Mutating a minibinder against a Caballeronia bacteriophage protein

The target is a bacteriophage protein from Caballeronia.

Target sequence: MKPNDPFPTGSYELRLTDADLAHLRIVIPDEVRDRNRVLPLAYWRRRVMQILETRHLVPAQLAVASALLAQIDSAVETETPLAKAS

Starting binder sequence: SDAEALEKLINAYKNGKKNPERILLTIIFLLMEVAMKYEKKKELPKKIEEIIKEAEEKYDKGDTSKETREKISKRLEKVLKVLEKVEEEEANN

A model of the two together, with the target as the first chain:
């Protein structure tokens, strides 16, 4: 039994997830390192969370997404330690 | 909002900021998510599909020339206007 119209869509989803993660692995390190970012860290965090919540991830993909999330969260804590000290 | 993110990315891409090749890739993936989110607004996914094909071709070739950036940005701005209308309609529901 196949899902409705699945092969182009199913194959597309698998390639999209790997491509998404490959893209995020390139851009997120640059965005977290430099305050001259085009989009805020909250946007990037939401992007990674969407993948974790809505995509079917194999263990390797899950590991990549989890590592990216941790990298973003570490950068957020680094940028807000003054607020924490309040 | 997705429209705010797209607008910022278009401006950065158009102006050749820092790494326009990577900005274009970010735009492509944002548009794919937008097309899936609003699949029932067929005008928007159709426009997105058309620009994504062109954007992927330019990305694969590594074409970050000013001419290409301006051409793609103009087409993306049209998509941005449609997305802004769609987001406005959703806010009114």
């Amino acid at each position: 039994m196949k899902p409705n119209d699945p092969f182009p869509t199913g194959s597309y989803e698998l390639r999209l997830t790997d491509a998404d993660l490959a893209h995020l692995r390139i851009v997120i390190p640059d965005e977290v390192r430099d305050r001259n970012r085009v989009l805020p860290l909250a946007y990037w965090r939401r992007r990674v969370m969407q993948i974790l919540e809505t995509r079917h991830l194999v263990p390797a993909q899950l590991a990549v997404a989890s590592a990216l999330l941790a990298q973003i969260d570490s950068a957020v804590e680094t940028e807000t330690p003054l607020a924490k000290a309040s | 909002s997705d429209a705010e993110a797209l607008e910022k990315l278009i401006n950065a891409y158009k102006n050749g900021k820092k790494n326009p090749e990577r900005i274009l890739l970010t735009i492509i993936f944002l548009l794919m998510e937008v097309a899936m989110k609003y699949e029932k607004k067929k005008e928007l996914p159709k426009k997105i599909e058309e620009i994504i094909k062109e954007a992927e071709e330019k990305y694969d070739k590594g074409d970050t020339s000013k001419e290409t950036r301006e051409k793609i940005s103009k087409r993306l701005e049209k998509v941005l206007k449609v997305l802004e209308k769609v987001e406005e309609e959703e806010a009114n529901n």

All structures and binding effects described here are computed, not measured.

The starting binder is our first parent, the best design so far against which a mutant is judged, and we begin with L9I+R22Y+T26N. Binder L9 rests on target V38 and L39, binder R22 lies against target I26 and forms a salt bridge with D30, and binder T26 touches target W44 and hydrogen-bonds to H23. The mutant is predicted to bind more weakly. It has no reliable pose, so the loss of those polar interactions is only a plausible cause.

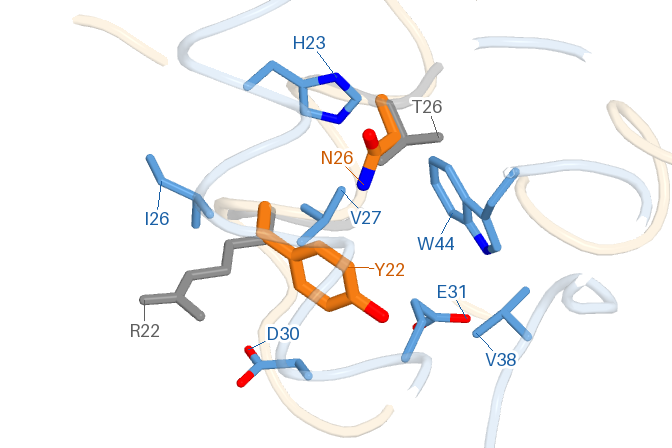
R22Y and T26N overlaid on the parent's pose near target H23, I26, D30 and W44, with old side chains gray, new ones orange and target residues blue. Only one of the repeated predictions is pictured each time, with dashes for its possible hydrogen bonds; the text goes by what most predictions agree on, which may be fewer bonds.

Next is F29R+A35K, both in the binder's second helix. F29 lies across target L16, A19, D20 and H23 and has a backbone hydrogen bond to target R47, while A35 makes no lasting contact. The modelled interface improves, and this becomes the parent. R29 keeps target A19 and H23 and forms a salt bridge with D20, while K35 stays off the target. Pairing that carboxylate probably outweighs some lost packing, though the two mutations are not separated here.

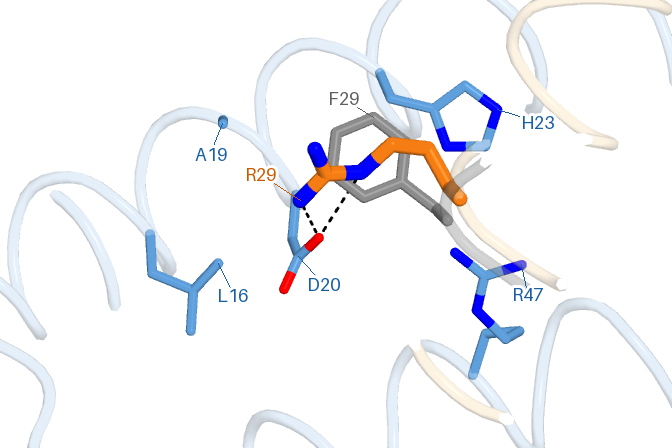
F29R with target L16, A19, D20, H23 and R47.

R22V+I23T+R29L replaces the binder arginines that pair with target D30 and D20, along with an isoleucine that has no steady partner. Computed binding goes down. V22 touches target V27 and D30, and L29 settles among target H23, L24, V27, W44 and R47, but the salt bridges are gone, as is the hydrogen bond from binder T26 to target H23. The new packing apparently cannot make up for them.

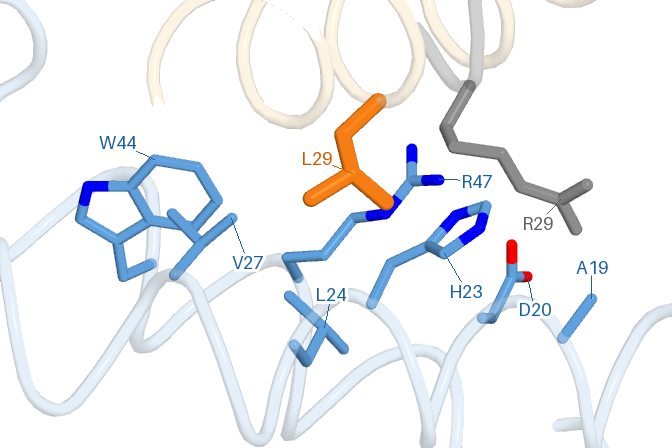
R29L among target D20, H23, L24, V27, W44 and R47.

In D2Q+L9H+R29D, binder D2 starts with no stable contact, L9 with target L39, and R29 with target A19, D20 and H23. The modelled interface deteriorates sharply, and the binder cannot be placed with confidence. An aspartate would be expected to repel target D20, and histidine is a polar partner for a leucine, so either could contribute.

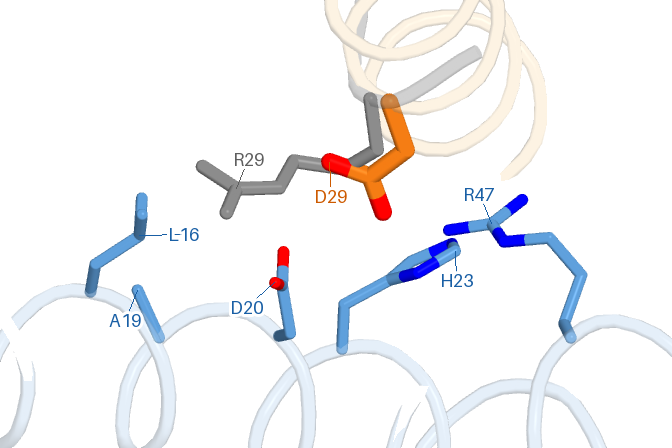
R29D overlaid on the parent's pose, beside target A19, D20 and H23.

L9M+R22P+R29I changes the binder leucine on target L39 and the arginines on target D30 and D20. This mutant is predicted to bind far more weakly. There is no trustworthy pose to inspect, but neither proline nor isoleucine can form a salt bridge, and proline may also distort the second helix.

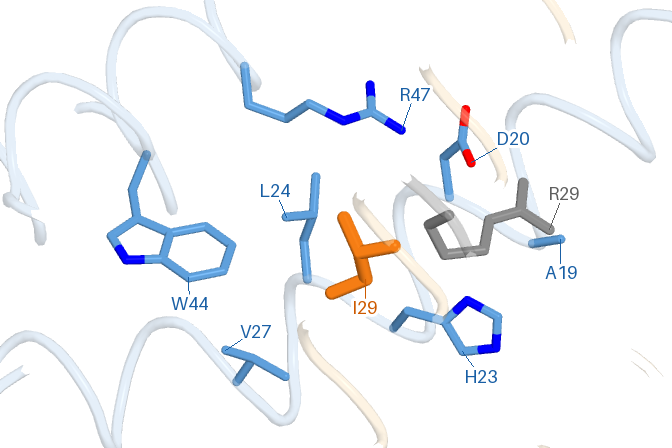
R29I with target D20, H23, L24, V27 and W44.

A5V+R29L+L30I pairs a change at the D20-facing arginine with two near target Y43, which binder A5 rests on and binder L30 only grazes. Computed binding falls. V5 now reaches target L39 as well as Y43, I30 sits against Y43, and L29 touches target D20 and H23. The likely cost is that D20 has a hydrocarbon neighbour where it had a countercharge.

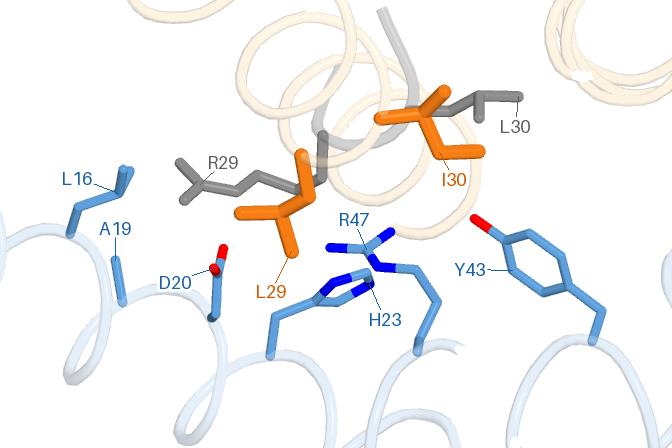
R29L and L30I near target D20, H23, Y43 and R47.

R29Y changes only the arginine that contacts target A19, D20 and H23. The modelled interface deteriorates. Tyrosine touches the same target residues but makes no salt bridge, which suggests that the positive charge matters beyond simply covering this patch.

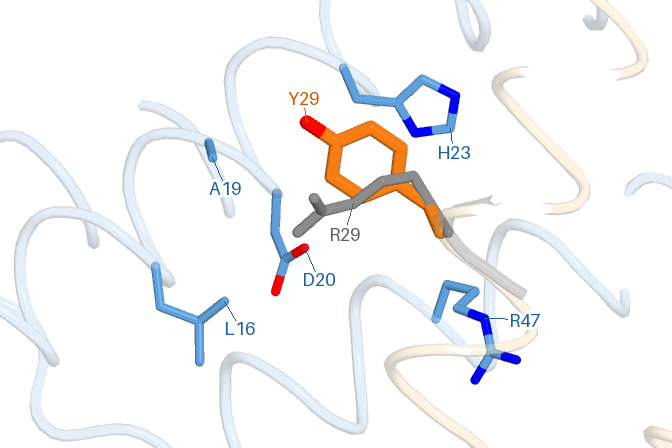
R29Y beside target A19, D20 and H23.

With K17R+E33W+K46R, the only old side chain steadily engaged is binder E33, which in this parent forms a salt bridge with target R47. K17 lies in a binder loop and K46 in the third helix. The mutant is predicted to bind more tightly, and all three mutations pass into the new parent. W33 spreads over target R47, Q50, I51 and R55, R17 hydrogen-bonds to the backbone of target N36, and binder R46 finds no partner. The broad indole may be worth more than the charge pair it replaces, but the loop hydrogen bond could share the credit.

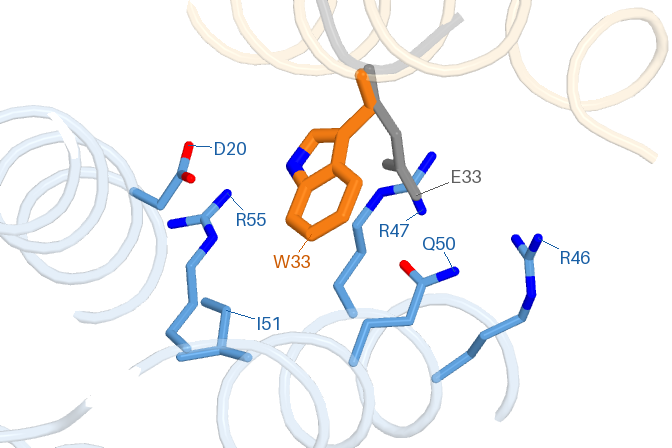
E33W with target R47, Q50, I51 and R55.

R22F+W33Y exchanges that tryptophan for a smaller ring and replaces the arginine lying on target I26 and D30. Computed binding drops. F22 contacts target I26, V27 and D30 without a charge to offer, and Y33 merely brushes target Q50. Both the missing salt bridge and the reduced aromatic coverage are reasonable explanations.

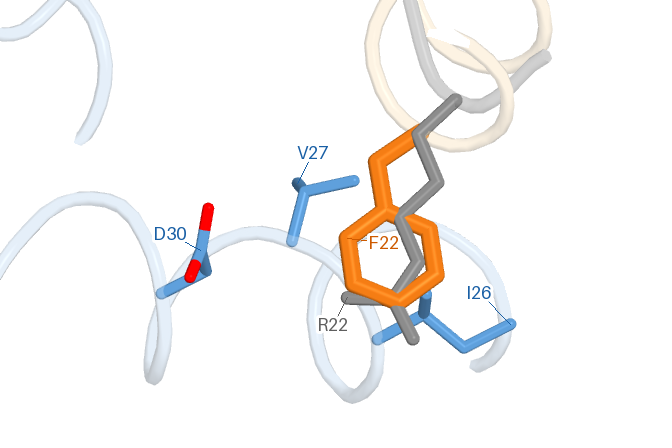
R22F beside target I26, V27 and D30.

E88A removes a charge from the binder's fourth helix, at a position with no regular target contact. Predicted binding is essentially unchanged, and the parent is kept. The alanine does not engage the target either, as one would expect this far from the interface.

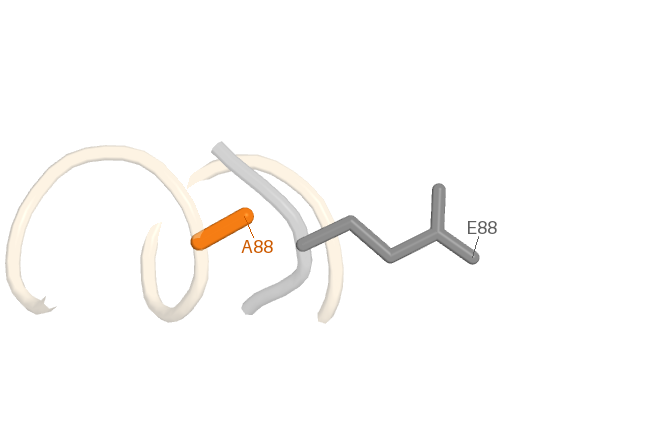
E88A, with no target residue near enough to draw.

L25H+T26F alters neighbouring binder residues that both lean on target H23, with T26 also hydrogen-bonding to it and touching target W44. The modelled interface deteriorates badly, leaving no dependable pose. Phenylalanine lacks the threonine hydroxyl and may be too large for its place, while histidine makes position 25 more polar. Their effects cannot be told apart.

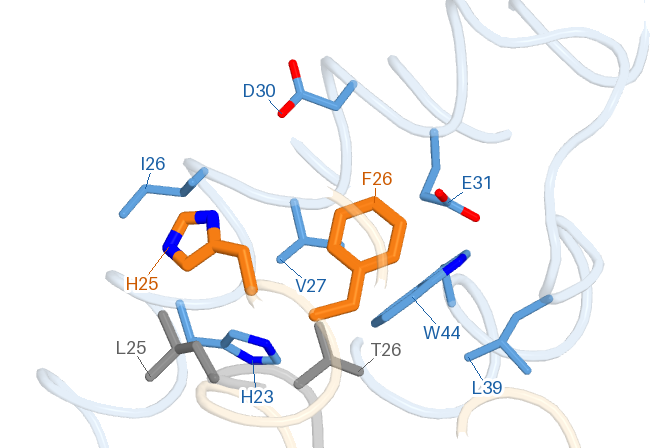
L25H and T26F near target H23, I26, V27 and W44.

L9H, now on its own, replaces the first-helix leucine that sits against target L39. Computed binding goes down steeply, and the pose becomes uncertain. I would infer that a polar ring is poorly tolerated at this hydrophobic contact, although it could also disturb the packing of the binder's own helices.

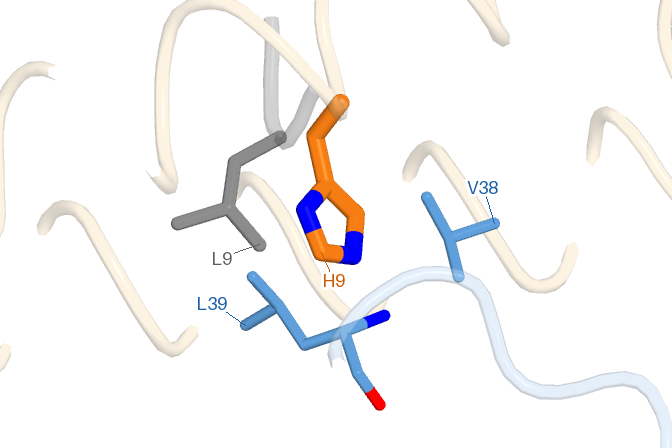
L9H beside target V38 and L39.

R22Q+R29F returns to the arginines paired with target D30 and D20, restoring the original phenylalanine at 29. The mutant is predicted to bind more weakly. Q22 only skims target H23 and I26, while F29 covers target L16, A19, D20 and H23. A salt bridge appears between binder K18 and target E31, but it seems not to compensate for those lost.

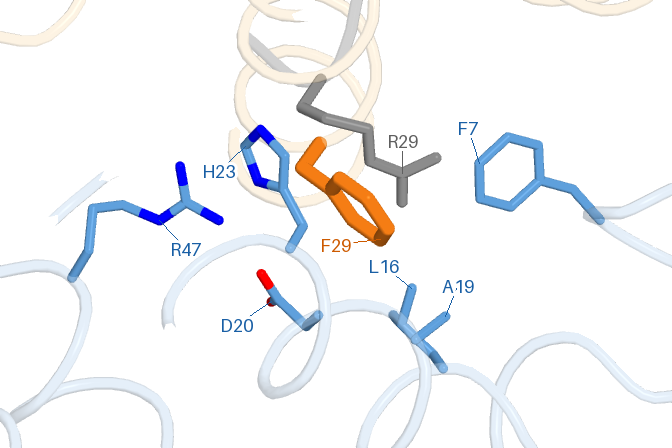
R29F with target L16, A19, D20, H23 and R47.

K8M swaps a first-helix lysine lying against target L39 for an uncharged side chain of similar length. The modelled interface deteriorates. M8 still touches L39, and binder I23 even picks up target V38, so the contacts do not explain this result.

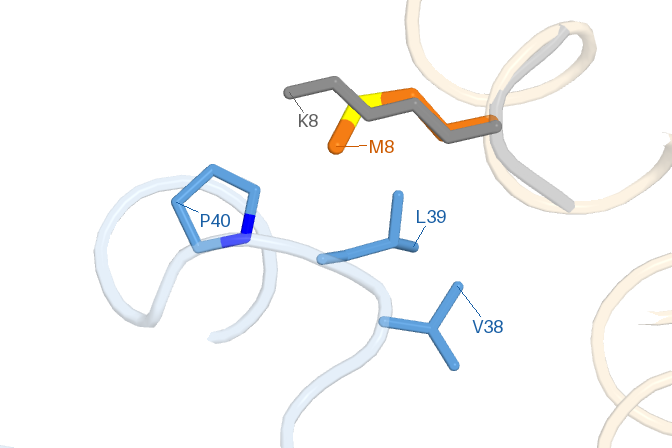
K8M near target V38, L39 and P40.

In K8Y+A12L+R29L, bulkier residues replace binder K8 and A12, which rest on target L39 and V38 respectively, and leucine replaces the arginine at target D20. Computed binding falls a long way. The binder shifts, with Y8 and L12 scarcely reaching V38 and L29 moving in among target H23, L24, V27 and W44. Binder R22 trades its salt bridge to target D30 for one to E31, and binder A5 leaves target Y43. Crowding at the target loop and loss of the D20 pairing may together displace the helices.

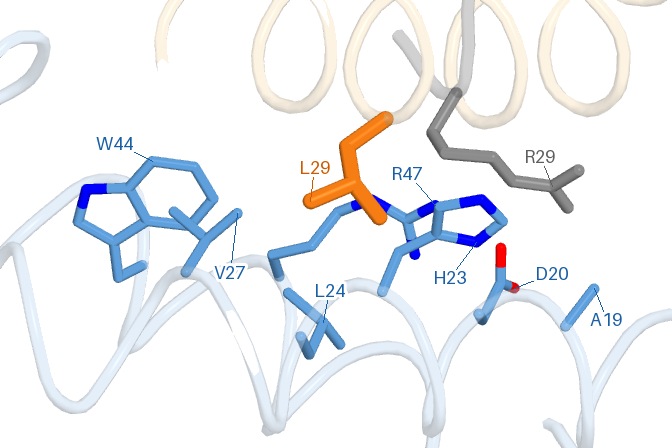
R29L with target D20, H23, L24, V27 and W44.

R29F alone puts the starting residue back in place of the arginine on target A19, D20 and H23. This mutant is predicted to bind much more weakly. F29 touches D20 and H23 with no charge pairing, which supports the arginine as the source of the gain in F29R+A35K. Why the drop is larger than with R22Q+R29F is unclear, though the ring covers less of the target here.

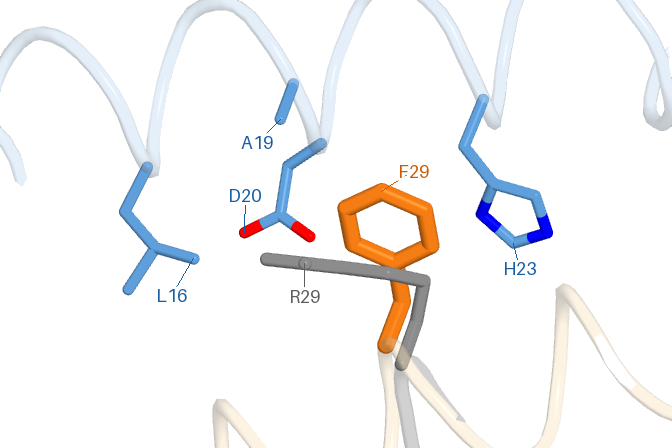
R29F beside target L16, A19, D20 and H23.

L9F+R29V enlarges the binder residue on target L39 and shortens the one paired with target D20. The modelled interface deteriorates severely, and no convincing pose emerges. Valine cannot supply the salt bridge and is a poor helix former, and phenylalanine may not fit where leucine did, but neither mutation is isolated.

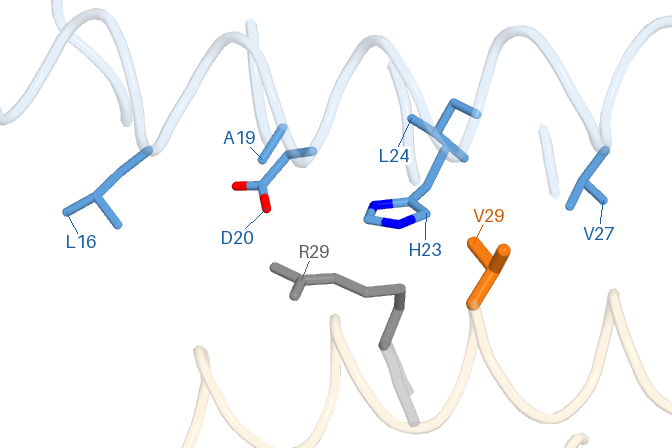
R29V near target A19, D20, H23, L24 and V27.

L30H changes a second-helix leucine that makes only glancing contact with target Y43 and R47. Computed binding goes up markedly, and the mutant becomes the parent. H30 lies against Y43 and hydrogen-bonds to both Y43 and R47, and binder W33 now also touches target D20. The imidazole probably suits this spot because it offers polar partners to a tyrosine and an arginine, which leucine cannot do.

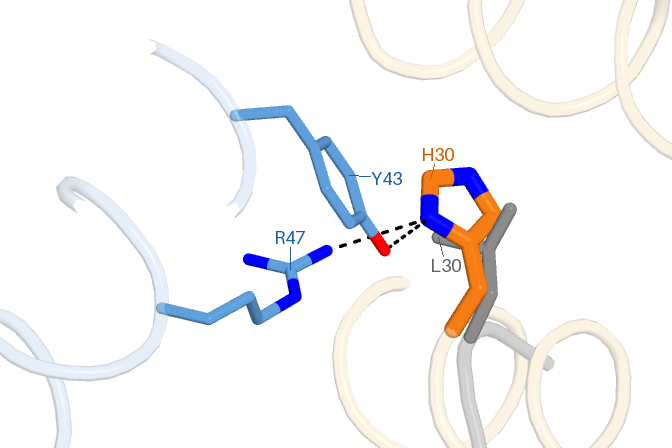
L30H with target Y43 and R47.

The best design overall therefore carries K17R+F29R+L30H+E33W+A35K+K46R. It is predicted to bind far more tightly than the starting binder, and its interface is modelled with confidence.

Final binder sequence: SDAEALEKLINAYKNGRKNPERILLTIIRHLMWVKMKYEKKKELPRKIEEIIKEAEEKYDKGDTSKETREKISKRLEKVLKVLEKVEEEEANN

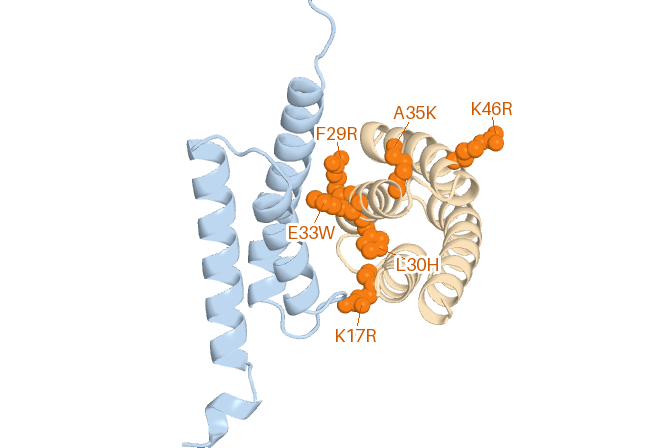
The whole final complex, with the target pale blue, the binder pale orange and the side chains that differ from the start as orange spheres.

What the predictions favor against this target is a second helix that matches the polar groups it lies across. They favor arginine at binder position 29 to pair with target D20, since tyrosine and phenylalanine each lower computed binding on their own, and histidine at 30 to hydrogen-bond with target Y43 and R47. They also point to arginine at 22 for target D30, leucine at 25 and a small hydrogen-bonding threonine at 26 around target H23, and a broad tryptophan at 33 over target R47, Q50, I51 and R55. Those preferences are less certain, because the positions change only in combination with others.

Along the target loop from D34 to L39, the favored binder keeps K8, a nonpolar L9 and a small A12 against target V38 and L39, with binder A5 on nearby target Y43. Binder R17 and K18 reach the target's N36 backbone and D34. The predictions argue against histidine at 9, methionine at 8 and, more tentatively, extra bulk at 12 or 26. Above all, they argue against trading the aspartate-facing arginines for hydrophobic residues, even when the replacement touches more of the target.